Client: The target is a putative bacterial pterin-4-alpha-carbinolamine dehydratase: MLDELRCEACSAGAIGLTSEEQQQLLSELDGWALIHRDGIAQLEKRYRFKNFKQAWAFSNQIAELAEQEFHHPAILLEWGNVTVTWWSHSIKGLHKNDFICAAKCDALT

The starting nanobody, numbered sequentially along its chain, is: QVKLQQSGGGLVQPGGSLRLSCAASESSIIILSAGWYRQAPGNQRELVATINRYGRTKYADSVKGRFTISRDNAKNTVYLQMNNLEPGDTAVYYCNLLVVDSRETLPFYWGQGTQVTVSS

Consultant: Every structure and binding outcome here is predicted from modeled complexes rather than measured.

Client: Does E104G/T105V in the binder's CDR3 leave binding intact?

Consultant: Yes, predicted binding is essentially untouched, so the starting design remains the current lead. Glu104 rests against target Leu5, and Thr105 grazes target Lys96. Neither seems essential, although the mutant's placement is uncertain.

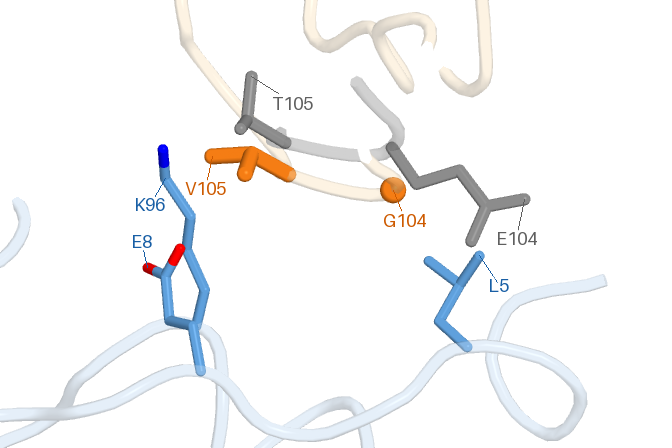
E104G/T105V near target Leu5, Glu8 and Lys96, with old side chains gray, new ones orange and target residues blue. Each close-up shows one of several predicted models, with close polar atoms joined by dashes; some don't hold up in repeat predictions, and the text doesn't count them.

Client: How would binding shift with V100A?

Consultant: It would likely weaken. Val100 in CDR3 only brushes target Met1 and Leu5, but alanine may be too short to cover this hydrophobic patch. The mutant has no reliable pose to confirm that.

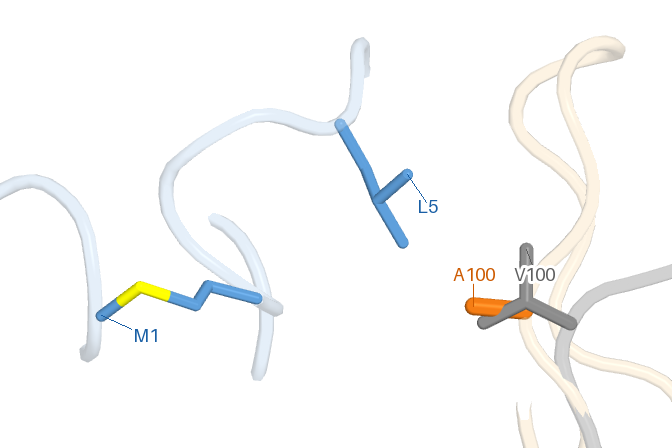
V100A with target Met1 and Leu5.

Client: Could S33P/A34F in CDR1 boost affinity?

Consultant: No, it likely reduces it. Ser33 hydrogen-bonds to target Gln24, including its backbone, and Ala34 just reaches that residue. Proline removes the hydroxyl and phenylalanine adds bulk. Either could be responsible, and the new geometry is unclear.

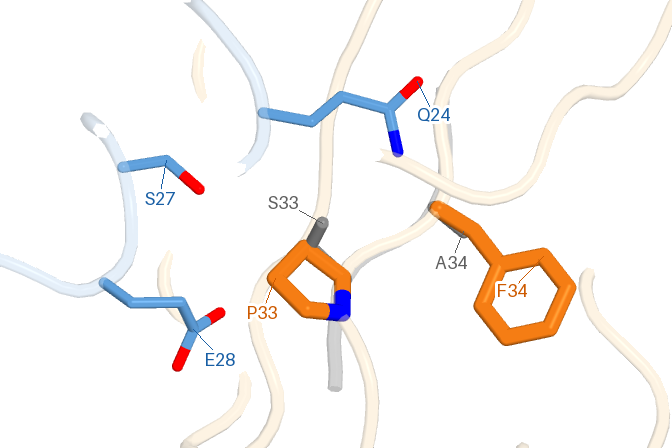
S33P/A34F laid onto the earlier pose, with target Gln24, Ser27 and Glu28.

Client: Estimate whether L98M improves, impairs or maintains binding.

Consultant: It likely impairs it. Leu98 in CDR3 lies against target Leu25 on a helix. Methionine is also hydrophobic, so leucine's compact, branched shape may matter, though the mutant cannot be placed confidently.

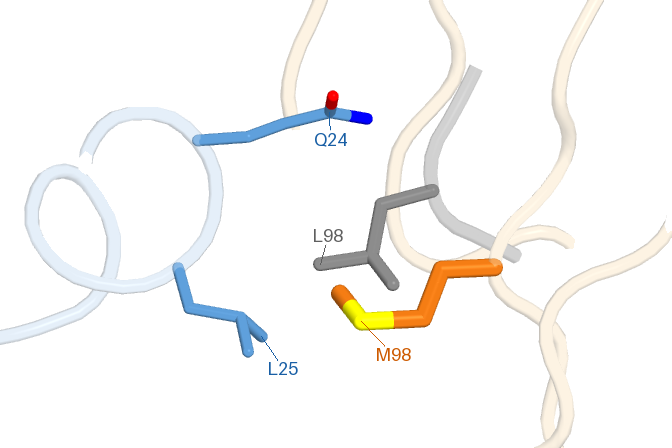
L98M with target Gln24 and Leu25.

Client: Is L32G better or worse than the current lead?

Consultant: Worse, by prediction. Leu32 in CDR1 nestles against target Met1 and Glu28. No dependable pose emerges, but glycine removes that side chain and may also loosen the loop.

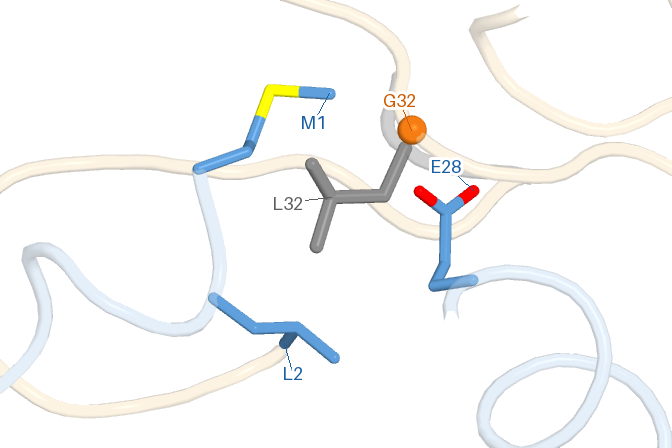
L32G with target Met1, Leu2 and Glu28.

Client: Does binding survive S33T/R53K?

Consultant: It is predicted to suffer. Ser33 hydrogen-bonds to target Gln24, while Arg53 in CDR2 leans on target Met1 and makes a backbone hydrogen bond to Glu28. The substitutions preserve the hydroxyl and the charge, but with the pose unresolved, neither can be singled out.

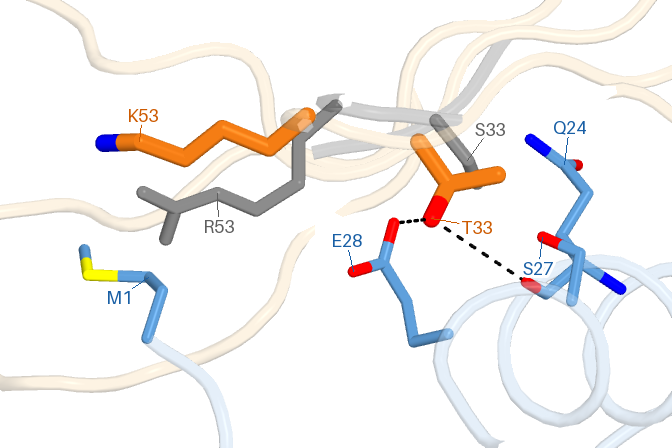
S33T/R53K with target Met1, Gln24, Ser27 and Glu28.

Client: What would E104R do to binding?

Consultant: It would probably strengthen it, making this mutant the current lead. Arginine keeps the contact with target Leu5 and adds a salt bridge to target Glu4. Replacing a negative charge with a positive one beside that acid plausibly explains the gain. Binder Phe108 also picks up target Lys96.

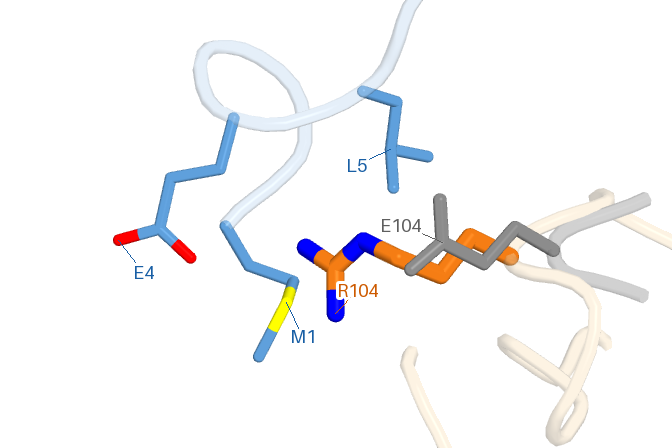
E104R with target Met1, Glu4 and Leu5.

Client: Could L32Y raise affinity?

Consultant: No, it likely lowers it sharply. In the current lead, Leu32 fits against target Met1, Leu2 and Glu28. The tyrosine mutant's pose is unreliable, but taken with the glycine result, this suggests a site suited to a medium-sized aliphatic side chain.

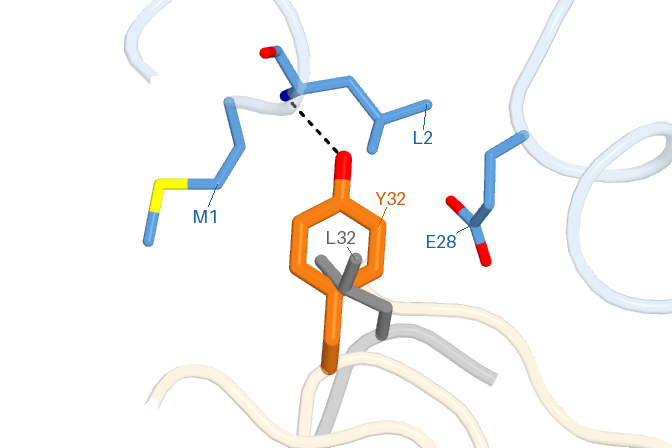
L32Y with target Met1, Leu2 and Glu28.

Client: What is your estimate for L106D?

Consultant: It likely impairs binding severely. Leu106 in CDR3 sits among target Leu2, Leu5, Lys96 and Ile100, with a backbone hydrogen bond to Lys96. The mutant finds no convincing pose. Burying a charge in this largely hydrophobic pocket is probably costly, even with a lysine nearby.

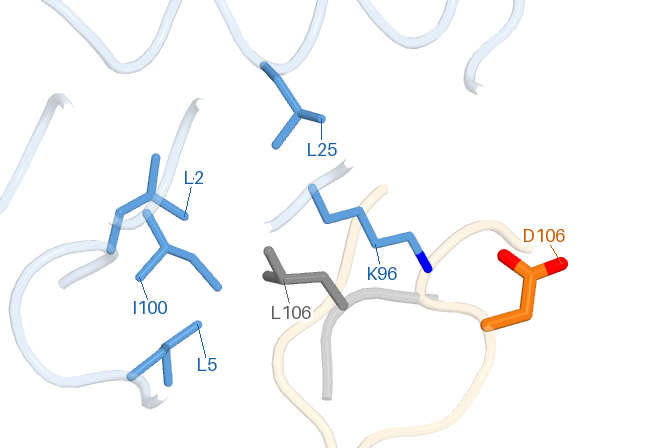
L106D laid onto the earlier pose, with target Leu2, Leu5, Leu25, Lys96 and Ile100.

Client: Tell me whether V100Y binds better or worse than the current lead.

Consultant: Worse, in the prediction. Val100 touches target Met1, whereas tyrosine also reaches Leu5 and hydrogen-bonds to Glu4. These added contacts don't explain the decline; perhaps the rigid ring fits the loop poorly.

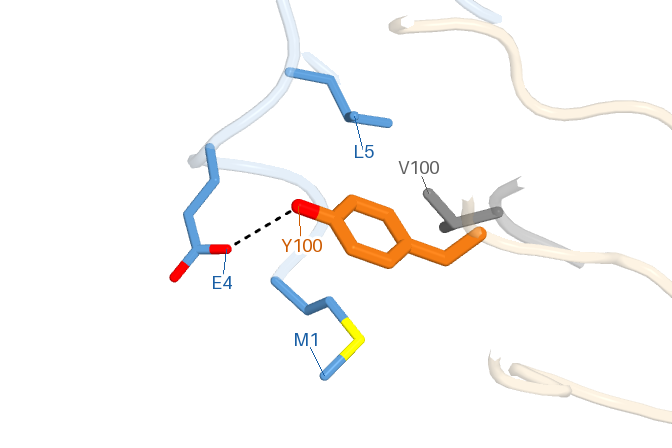
V100Y with target Met1, Glu4 and Leu5.

Client: Does I30V/F108R preserve binding?

Consultant: No, a large loss is predicted. Ile30 in CDR1 contacts target Met1, and Phe108 in CDR3 spreads across target Glu21, Gln24, Leu25 and Lys96. Trading that ring for a charge looks the more disruptive change, but the pose is uncertain and neither substitution is tested alone.

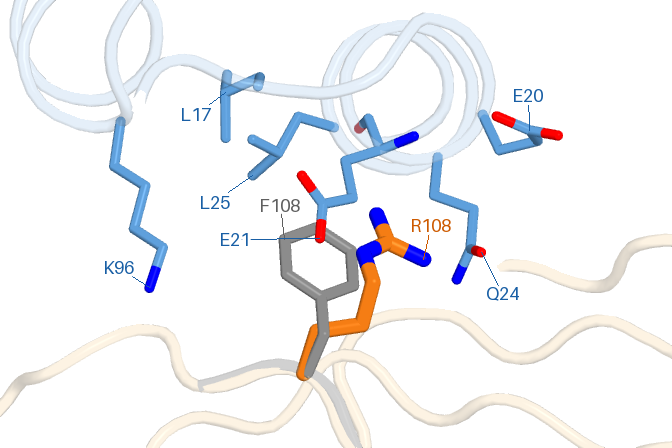
F108R laid onto the earlier pose, with target Leu17, Glu20, Glu21, Gln24, Leu25 and Lys96.

Client: How would binding respond to V100M/P107S?

Consultant: It would probably not shift, so the current lead stays. Methionine keeps valine's contact with target Met1 and adds Leu5. Pro107 in CDR3 skims target Lys96, serine makes no lasting contact, and binder Phe108 loses Lys96. Small gains and losses may cancel.

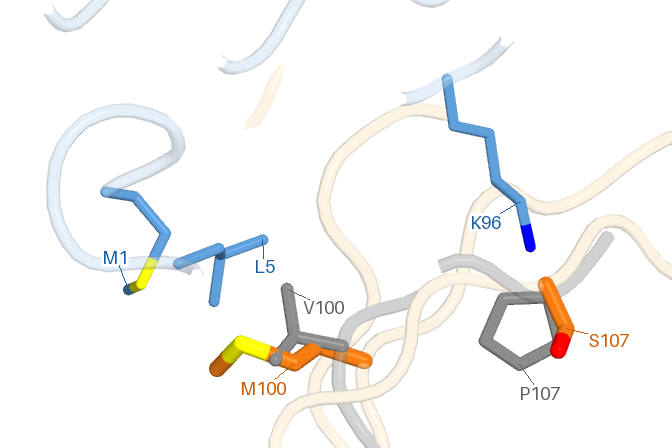
V100M/P107S with target Met1, Leu5 and Lys96.

Client: Could L106M tighten binding?

Consultant: No, it likely weakens it. Methionine fills the same pocket and even reaches target Leu25, but the backbone hydrogen bond to Lys96 disappears. Binder Arg53 also loses its packing against target Glu28, and Arg104 against Leu5. Leucine's shape seems to matter alongside its hydrophobicity.

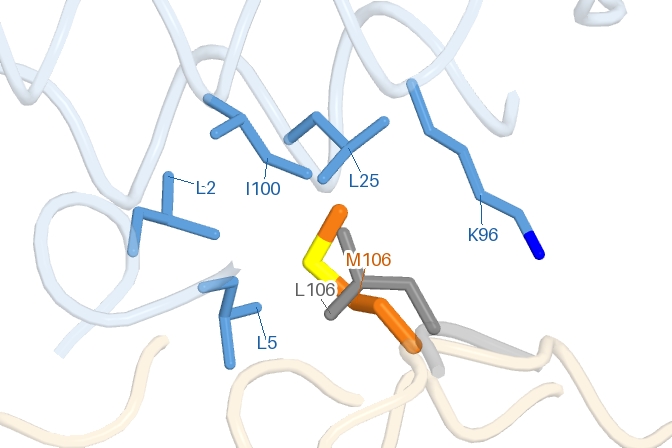
L106M with target Leu2, Leu5, Leu25, Lys96 and Ile100.

Client: Estimate the effect of N52Q/L106E.

Consultant: It likely impairs binding greatly. Asn52 in CDR2 rests on target Ser27 and hydrogen-bonds to its backbone, an arrangement that longer glutamine could upset. Glutamate, like aspartate earlier, would put a charge in Leu106's pocket. That alone might suffice, but the substitutions come together and yield no trustworthy pose.

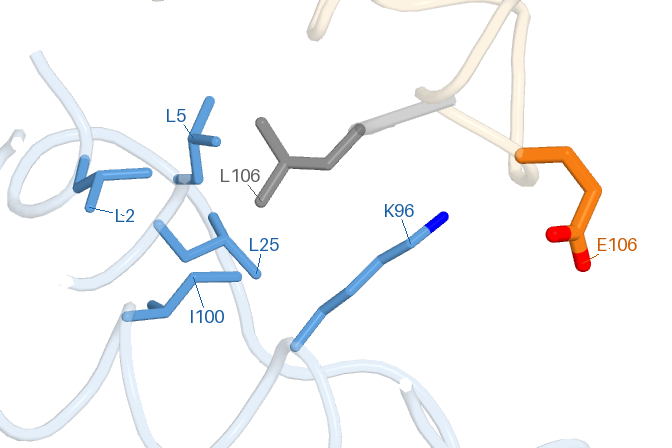
L106E laid onto the earlier pose, with target Leu2, Leu5, Leu25, Lys96 and Ile100.

Client: Is R103E better or worse than the current lead?

Consultant: Neither; predicted binding is about equal, and the current lead stands. Neither arginine nor glutamate at this CDR3 position engages the target consistently, which probably explains why charge matters less here than at neighboring position 104.

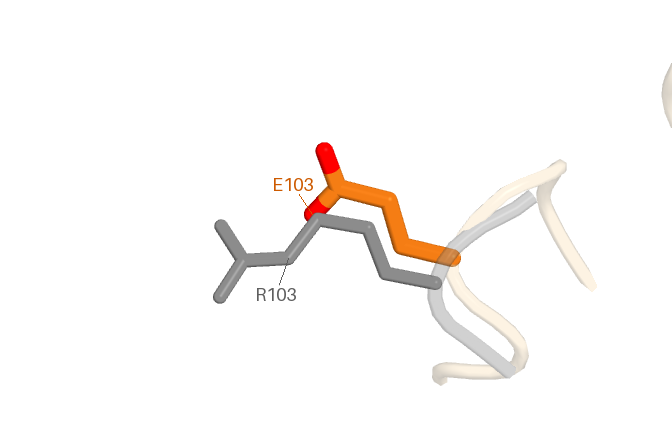
R103E, with no target residue close enough to be drawn.

Client: Does P107D leave binding intact?

Consultant: Yes, and a large improvement is predicted, so this becomes the current lead. Where proline only skims target Lys96, aspartate forms a salt bridge. Binder Phe108 gives up Lys96, while Ser33 gains packing against target Gln24 and a backbone hydrogen bond to Glu28. The benefit may come from both the charge pairing and a reseating of the binder.

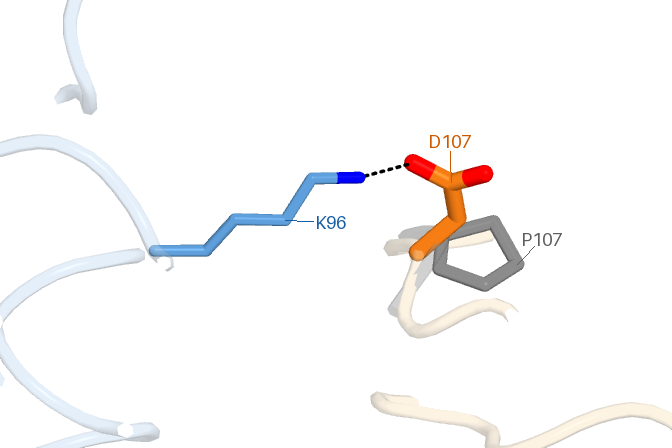
P107D with target Lys96.

Client: How would binding shift with S33T/G35V?

Consultant: It would probably strengthen, and this mutant becomes the current lead. Thr33 stays engaged with target Gln24 and Glu28, with rearranged hydrogen bonds that now include Ser27. Val35 presses against Gln24, which glycine scarcely reaches. Binder Asn96 adds a backbone hydrogen bond to Gln24, and Leu98 now contacts it too. However, binder Tyr37 loses its hydrogen bond to Gln24, and Asp107 its salt bridge.

A closer fit along this helix may outweigh those losses. Neither substitution earns the credit alone, especially as S33T also appears in the earlier, unfavorable pairing with R53K.

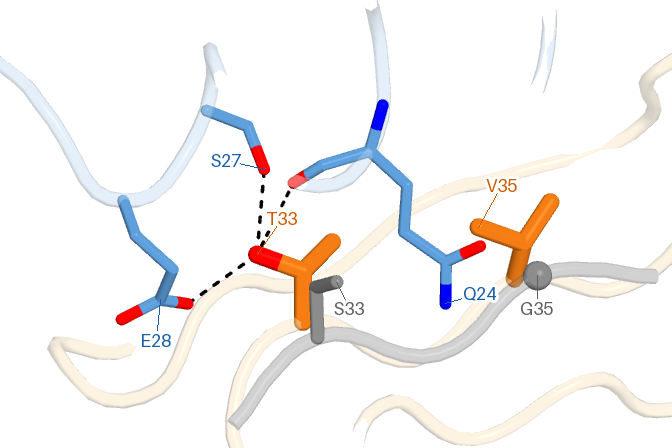
S33T/G35V with target Gln24, Ser27 and Glu28.

Client: Which design is best overall?

Consultant: This last one, carrying S33T/G35V/E104R/P107D. It has a confidently modeled interface and is predicted to bind far better than the start.

Its sequence is: QVKLQQSGGGLVQPGGSLRLSCAASESSIIILTAVWYRQAPGNQRELVATINRYGRTKYADSVKGRFTISRDNAKNTVYLQMNNLEPGDTAVYYCNLLVVDSRRTLDFYWGQGTQVTVSS

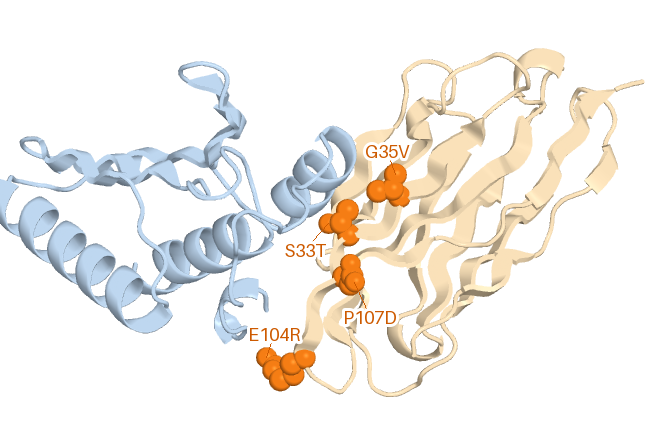
The final complex, with the target pale blue, the binder pale orange and side chains that differ from the start as orange spheres.

Client: What does this target want from a binder?

Consultant: The predictions favor a close fit along the target helix running through Glu20 to Glu28. Binder Thr33, Val35, Asn96, Leu98 and Phe108 surround Gln24 with hydrogen bonds and nonpolar surface, while Asn52 holds Ser27.

They also favor well-sized hydrophobic side chains: Leu106 in the pocket of target Leu2, Leu5 and Ile100, Leu98 on Leu25, and Leu32 and Val100 around Met1.

Complementary charges suit the surrounding surface, with binder Arg104 meeting target Glu4, framework Arg45 meeting Glu20, and Arg53 meeting Glu28. Aspartate is favored at binder position 107, though its salt bridge to Lys96 does not persist.

The predictions argue against acids at binder position 106, methionine at 98 or 106, glycine or tyrosine at 32, and alanine or tyrosine at 100. Proline at 33, phenylalanine at 34 and arginine at 108 are also suspect, though each is seen only alongside another substitution.